# Substitutions in a minibinder against thioredoxin

Target, thioredoxin: MFELDKDTFETEVLQGTGYVLVDFWSEGCEPCKALMPDIQEMEKTYGEQVRFTKLDTTKARRLAIKEKVLGLPTIAIYKDGQKIDELTKEDATAANVEAMVKKYI

Starting binder: SRVRRELRKVRKKLKKYLKQYKKLVKEYKETGSEEIYKKIIKIMKILKKLVKKALRLMHGKKHHEEDDHHFMGIDDMDDPEDMALLVEVVLEEA

Structure prediction before any mutation:
């Protein structure tokens, strides 16, 4: 899973093309860490259709705020630089994330 | 409902303190006054508490308050402009 920072978010997500999944997480977020293995497994299945990435929100606070990430976990789908869907907090389950990914492929 | 009434009260306080906060931040940029900086820090603490309450009300009370302090590191936020941006986004989403 590609690890983003504030600079690579711009180039790979906002200026990127196609579908990009961004896993917004932090070290203090236990649900984020519990979900990460499931998303990594989804990448093996869907990684050719959707680019899987992650962003540590504590290292990019302004970026997370600008993207309206106000709760963790947040799993967002971007299309051609635009956020088109997201799941936050208790809605960000492995089943819901997989259903969201499938909706766009 | 009770949640909607509480959120309305919190949004009102957020708007009030954000207005004062922005004035102080602008004045600090112009003067560098330590007295103004101290006032910014006091209001920042109030804004942090109000933001955490707003987020809890917007997403329901399914978690302990301790879970909120891990979210984006709000308690560790020290940049006044980042804090103002966060409050603005919360008001927009609430």
């Amino acid at each position: 899973m590609f690890e983003l920072d504030k600079d690579t978010f711009e180039t790979e997500v906002l200026q990127g093309t196609g579908y990009v999944l961004v896993d917004f997480w932090s070290e203090g977020c236990e649900p984020c860490k519990a979900l990460m293995p499931d998303i990594q497994e989804m990448e093996k299945t869907y990684g050719e259709q959707v680019r899987f990435t992650k962003l540590d929100t504590t290292k990019a606070r302004r970026l997370a705020i600008k993207e309206k990430v106000l709760g963790l976990p947040t799993i967002a789908i971007y299309k051609d630089g635009q956020k088109i869907d997201e799941l936050t907090k208790e809605d960000a389950t492995a089943a819901n994330v997989e259903a969201m990914v499938k909706k766009y492929i | 409902s009770r949640v909607r009434r509480e959120l309305r009260k919190v949004r009102k306080k957020l708007k009030k303190y954000l207005k004062q906060y922005k004035k102080l931040v602008k004045e600090y940029k112009e003067t560098g006054s330590e007295e103004i900086y101290k006032k910014i820090i006091k209001i920042m603490k109030i804004l942090k508490k109000l933001v955490k309450k707003a987020l809890r009300l917007m997403h329901g009370k399914k978690h302990h308050e301790e879970d909120d302090h891990h979210f984006m590191g709000i308690d560790d936020m020290d940049d006044p402009e980042d804090m103002a941006l966060l409050v603005e986004v919360v008001l927009e989403e609430a």

All structures and outcomes are computed rather than measured, with each effect drawn from a comparison of predicted interfaces.

## p.His63Gln and p.Phe71Leu

The binder is modified by p.His63Gln and p.Phe71Leu, and its predicted affinity holds steady. Binder Phe71 lies against target residues Val69 to Leu72, and His63 grazes target Glu90; neither replacement keeps a stable contact. New packing between binder Met77 and target Arg61 may compensate. The starting design remains the parent.

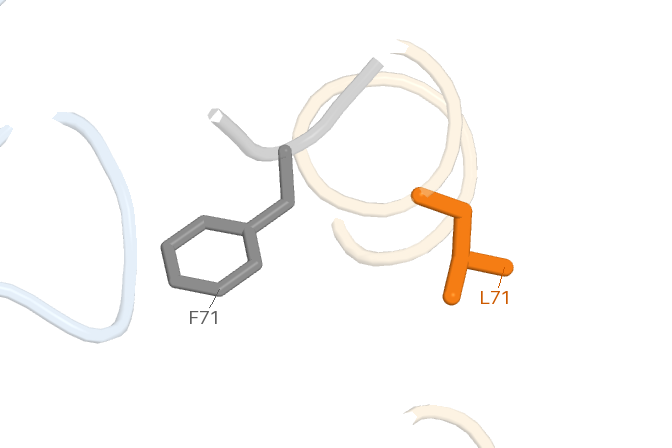
Close-up of p.Phe71Leu, the old binder overlaid on the new pose, with the old side chain gray, the new one orange and no target residue (otherwise blue) near enough to draw. Here and below, any dashes link polar atoms that lie close in one sampled model; the text counts only contacts that most of the models share.

## p.Met72Ile and p.Asp76Gln

Quick pass on p.Met72Ile with p.Asp76Gln: the pair seems to help predicted binding. Binder residue 72 trades contacts with target Arg61 and Ala64 for target Leu70 and Leu72, while residue 76 stays peripheral. Backbone hydrogen bonds now join binder Ile72 to target Leu70 and binder His70 to target Leu72. Satisfying this loop's backbone may explain the gain, though neither substitution is isolated. This mutant becomes the parent.

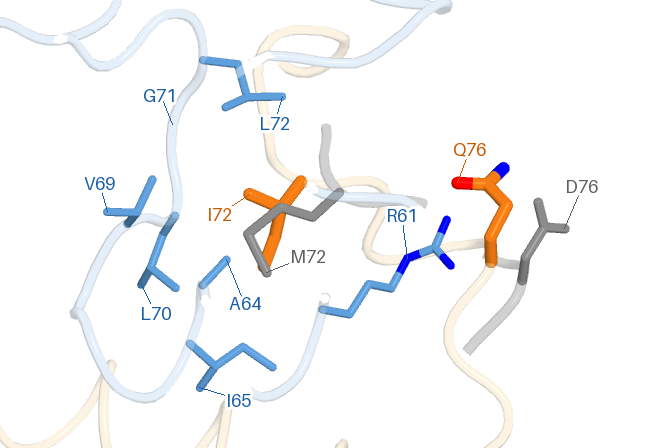
p.Met72Ile and p.Asp76Gln, with target Arg61, Ile65, Leu70 and Leu72.

## p.Met77Thr, p.Asp82Gln and p.Glu93Tyr

In the mutant with p.Met77Thr, p.Asp82Gln and p.Glu93Tyr, modelled recognition of the target is far poorer. Binder Gln82 and Tyr93 still reach target Arg62 and Lys68, respectively, but as neutral residues they give up both salt bridges. Binder Thr77 also loses methionine's contact with target Ile65. Any of these losses could contribute, and the parent stays.

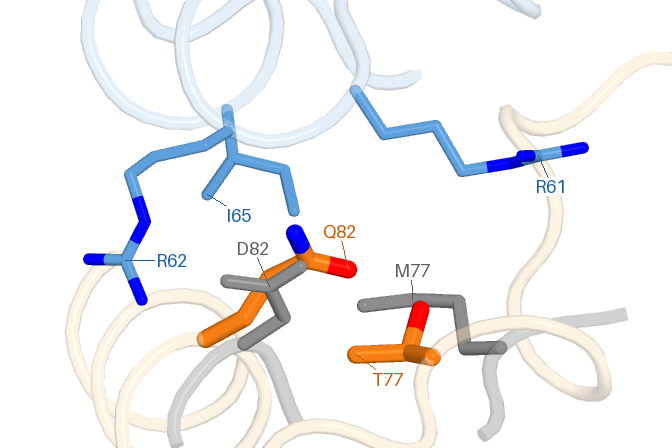
p.Asp82Gln and p.Met77Thr, with target Arg61, Arg62 and Ile65.

## p.Asp79Glu, p.Asp82Asn and p.Leu85Val

For p.Asp79Glu, p.Asp82Asn and p.Leu85Val, the predicted call is much worse. Binder Asp79 and Asp82 both form salt bridges with target Arg62, and neither the longer glutamate nor the neutral asparagine preserves them. The smaller binder Val85 retains target Ile65 but no longer reaches target Lys66. The parent is kept.

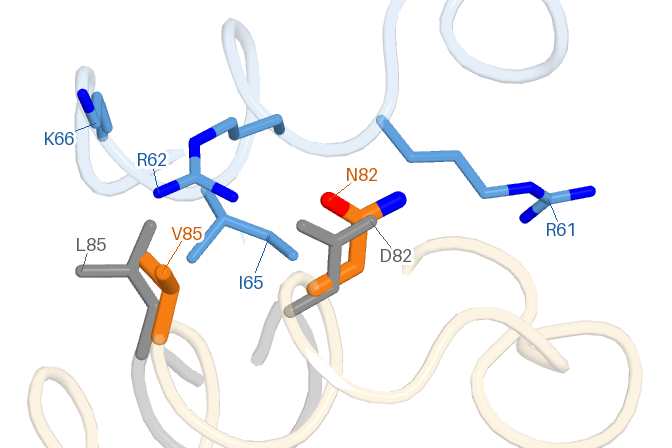
p.Leu85Val and p.Asp82Asn, with target Arg62, Ile65 and Lys66.

## p.His70Tyr, p.Gly73Ile and p.Ile77 from p.Met77Ile

Set against the parent, the mutant with p.His70Tyr, p.Gly73Ile and p.Met77Ile is predicted to bind better. Binder Tyr70 keeps the backbone bond to target Leu72 and rests on target Pro73, Lys89 and Glu90, where histidine met target Pro31. Binder Ile73 supplies nonpolar surface that glycine lacks, covering target Thr57 and Val69 to Leu72. Binder Ile77 touches target Arg61 as well as Ile65.

The pose shifts, moving binder Ile72 to target Gly28 and Cys29 and breaking its backbone bond with target Leu70. The added packing plausibly outweighs that loss. All three substitutions enter the parent.

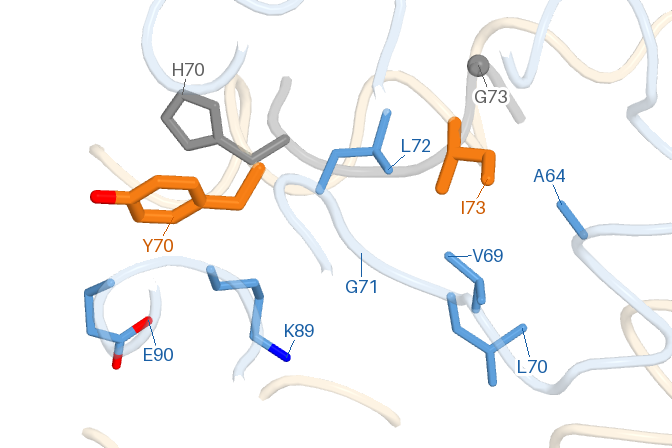
p.His70Tyr and p.Gly73Ile, with target Val69 to Leu72, Lys89 and Glu90.

## p.Ile73Gln and p.Glu93Asp

With p.Ile73Gln and p.Glu93Asp, the binder's computed affinity falls. The pose shifts, and polar Gln73 leaves the target's hydrophobic loop, only brushing target Gly28, Thr58 and Arg61. Binder Asp93 keeps its charge but loses the salt bridge to target Lys68, perhaps because it is too short. Neither is carried forward.

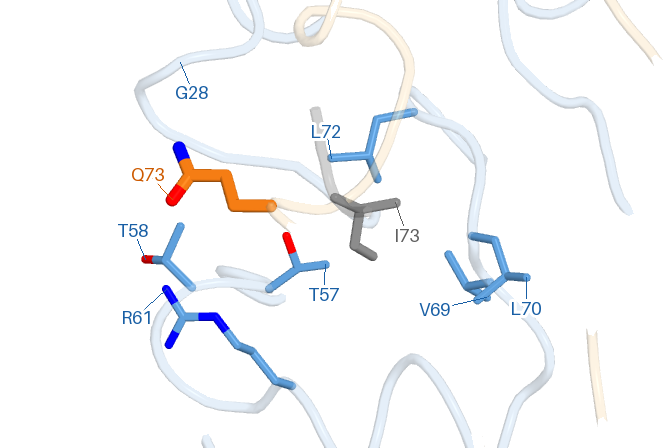
p.Ile73Gln, with target Gly28, Thr57, Arg61, Val69, Leu70 and Leu72.

## p.Phe71Tyr

A quick look at p.Phe71Tyr: it appears to improve modelled binding. The ring still lies against target Lys89, and the residue now also hydrogen-bonds to it and touches target Gly71. Binder His59 gains packing with target Glu90. The added hydroxyl probably suits this polar edge of the site. This mutant is the new parent.

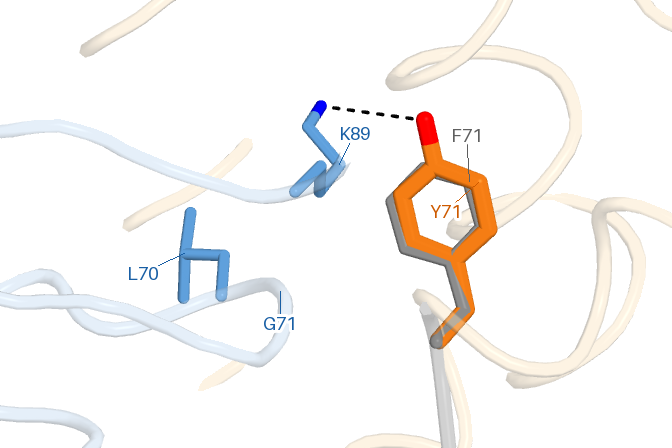
p.Phe71Tyr, with target Leu70, Gly71 and Lys89.

## p.Tyr70His

In the p.Tyr70His mutant, predicted recognition is poorer. Histidine keeps the backbone bond and the contacts with target Lys89 and Glu90, but loses target Pro73. Binder His59 also parts from target Glu90, and binder Ile77 from target Arg61. This reversion isolates a benefit of Tyr70, which stays in the parent.

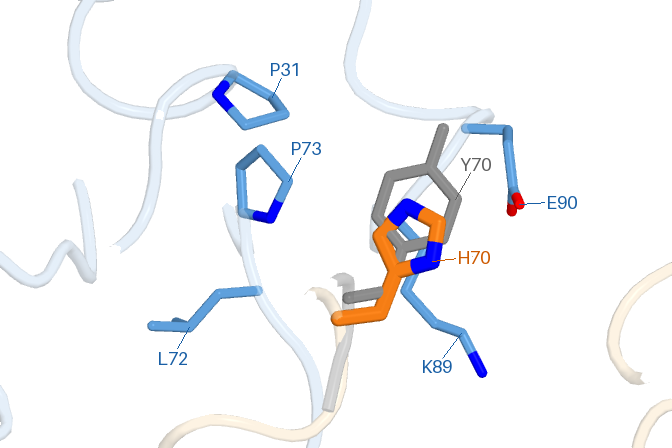
p.Tyr70His, with target Leu72, Pro73, Lys89 and Glu90.

## p.Gln76Glu and p.Ile77Met

The computed verdict on p.Gln76Glu with p.Ile77Met: far worse. Binder residue 76 exchanges a backbone hydrogen bond with target Arg61 for a salt bridge, while binder Met77 keeps target Ile65 but loses that arginine. Binder His59 again releases target Glu90. A new charge pair does not guarantee a gain, and the parent stands.

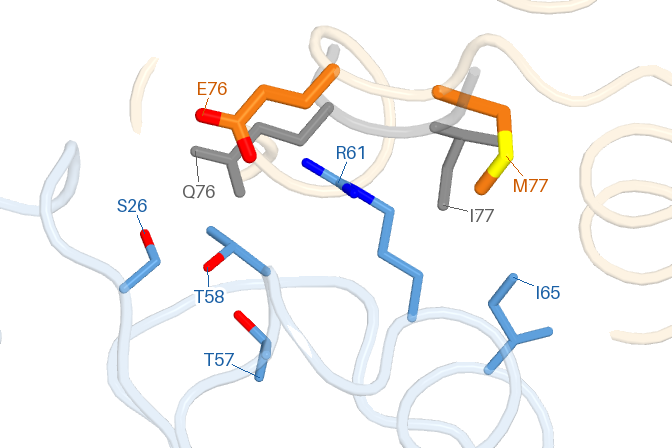
p.Gln76Glu and p.Ile77Met, with target Thr57, Arg61 and Ile65.

## p.Gln76Arg and p.Asp82Gly

Compared with the parent, the mutant with p.Gln76Arg and p.Asp82Gly is expected to bind far more weakly. Binder Arg76 puts a positive charge beside target Arg61, and binder Gly82 cannot form the salt bridge to target Arg62. Both probably hurt, even though binder Asp79 now pairs with target Arg62. Neither is kept.

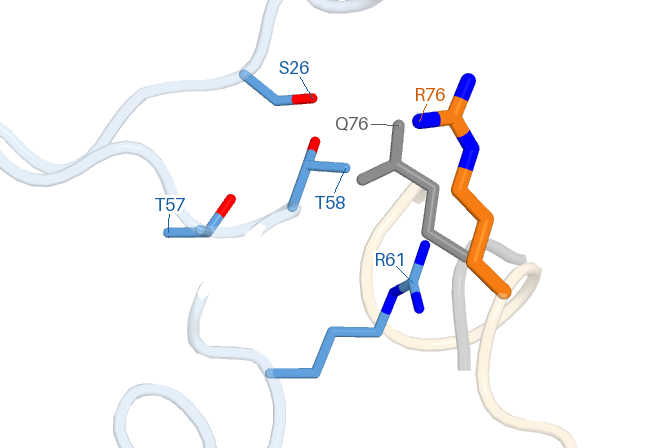
p.Gln76Arg, with target Ser26, Thr57, Thr58 and Arg61.

## p.Tyr70Gly and p.Gln76Glu

The binder receives p.Tyr70Gly and p.Gln76Glu, and its predicted affinity drops sharply. Glycine preserves the backbone bond to target Leu72 but has no side chain to cover target Pro73, Lys89 and Glu90. Binder Glu76 again pairs with target Arg61. Both mutants carrying it fare badly, so the missing ring may not be the only cause. The parent is unchanged.

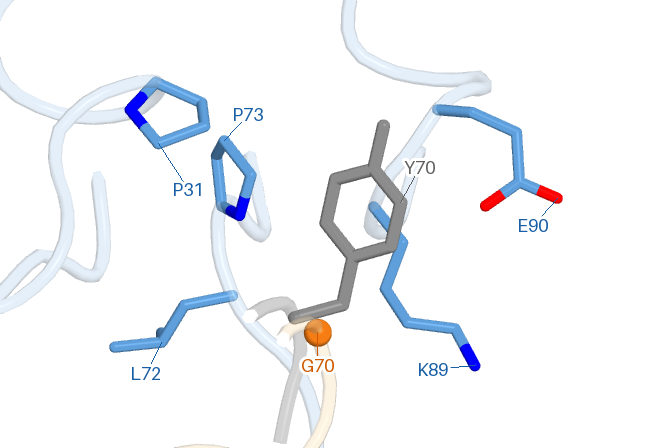
p.Tyr70Gly, with target Leu72, Pro73, Lys89 and Glu90.

## p.Val3Ile

Quick pass on p.Val3Ile: it seems neutral for predicted binding. Neither residue, in the binder's first helix, holds a contact with the target. Binder Tyr70 loses target Pro73 at no evident cost, suggesting that this contact alone does not explain tyrosine's value. The parent keeps Val3.

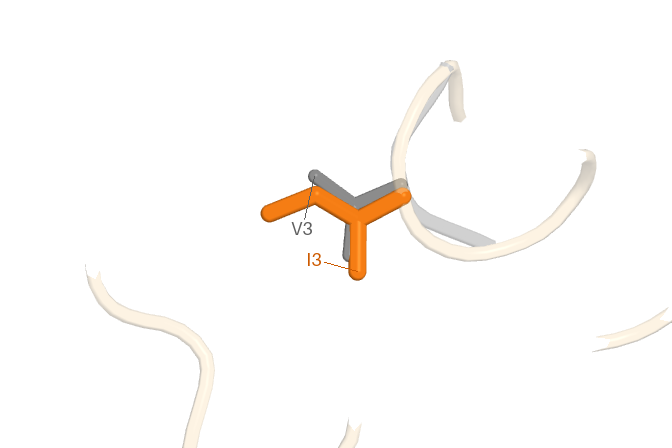
p.Val3Ile, with no target residue near enough to draw.

## p.Tyr70Phe

In the p.Tyr70Phe mutant, computed recognition is much poorer. The pose shifts, and the ring moves to target Val69, Leu70 and Gly71, losing the backbone bond to target Leu72. Hydrogen bonds from binder Tyr71 to target Lys89 and from binder His59 to target Glu90 also disappear. The hydroxyl may favor the ring's placement near charged residues, although it has no identified hydrogen bond of its own. Tyr70 stays.

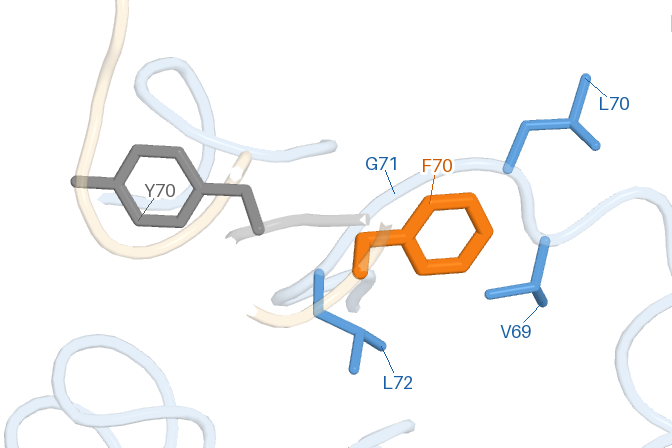
p.Tyr70Phe, the old binder overlaid on the new pose, with target Val69 to Leu72.

## p.Ile72Tyr, p.Ile74Tyr and p.Glu92Ser

For p.Ile72Tyr, p.Ile74Tyr and p.Glu92Ser, the predicted call is far worse. Binder residue 72 leaves target Gly28 to hydrogen-bond with target Lys89, while binder positions 74 and 92 make little or no contact either way. The backbone bond to target Leu72 passes from binder Tyr70 to Tyr71, suggesting that the bulkier rings push this segment out of register. The parent is retained.

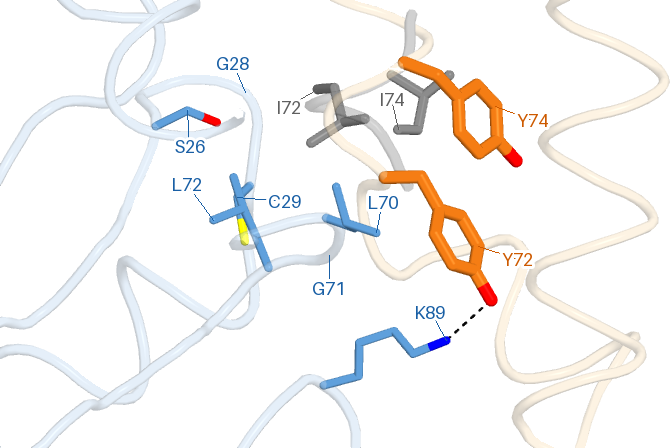
p.Ile72Tyr and p.Ile74Tyr, with target Gly28, Leu70, Leu72 and Lys89.

## p.Ile72His and p.Asp82Leu

Weighed against the parent, the mutant with p.Ile72His and p.Asp82Leu has much weaker modelled binding. Binder His72 loses target Gly28, and binder Leu82 sits on target Ile65 instead of pairing with target Arg62. The binder adopts a different pose, so local explanations are tentative. Both substitutions are dropped.

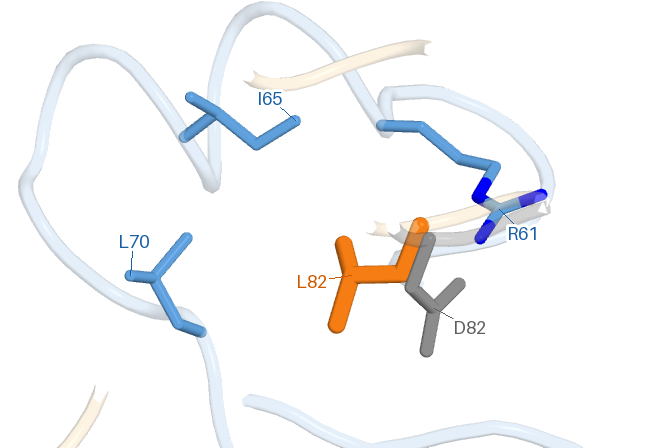
p.Asp82Leu, the old binder overlaid on the new pose, with target Arg61, Ile65 and Leu70.

## p.Asp78Thr

The binder is altered through p.Asp78Thr, and its expected affinity stays about level. In this loop, aspartate only skims target Arg61 and threonine makes no lasting contact. Binder Ile77 loses target Arg61 and Ile65, and the contacts do not explain why that is tolerated. The parent stays.

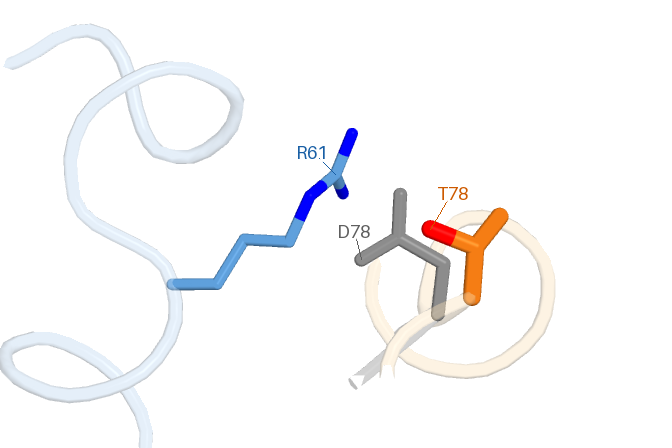
p.Asp78Thr, with target Arg61.

## The resulting design

The best design is the parent established by p.Phe71Tyr, which also carries p.His70Tyr, p.Met72Ile, p.Gly73Ile, p.Asp76Gln and p.Met77Ile. It is predicted to bind far better than the start, with a confidently modelled interface.

Final binder: SRVRRELRKVRKKLKKYLKQYKKLVKEYKETGSEEIYKKIIKIMKILKKLVKKALRLMHGKKHHEEDDHYYIIIDQIDDPEDMALLVEVVLEEA

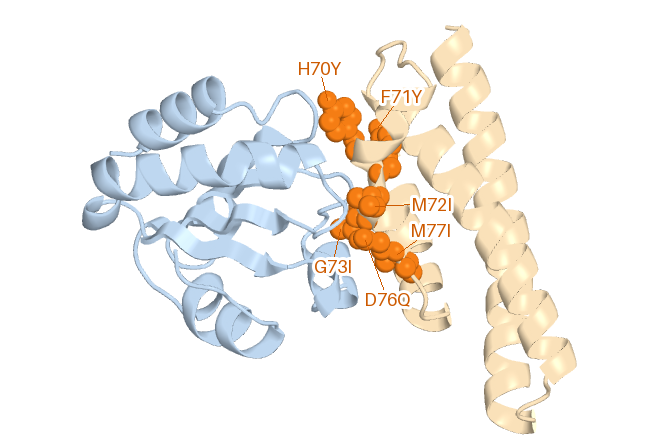
The final complex, with the target pale blue, the binder pale orange and side chains that differ from the start as orange spheres.

## What thioredoxin wants from a binder

The predictions favor tyrosine at binder positions 70 and 71, the preferences best supported by single substitutions. The first bonds through its backbone to target Leu72 and lies against target Lys89 and Glu90; the second hydrogen-bonds to target Lys89. Many weaker mutants also lose the link from binder His59 to target Glu90, so it may be worth preserving.

Evidence from combined substitutions favors isoleucine at binder positions 72, 73 and 77, facing target Gly28, the loop around target Leu70, and target Arg61 and Ile65, respectively. Binder Leu85, Leu86 and Val89 add nonpolar cover over target Ile65. Acidic binder Asp82 and Glu93 suit target Arg62 and Lys68, while neutral Gln76 fits beside target Arg61.

The predictions argue against histidine or phenylalanine at binder position 70. Less directly, they disfavor glycine there, rings at 72, a polar residue at 73, glutamate or arginine at 76, losing the acid at 82, and shortening or neutralizing the one at 93.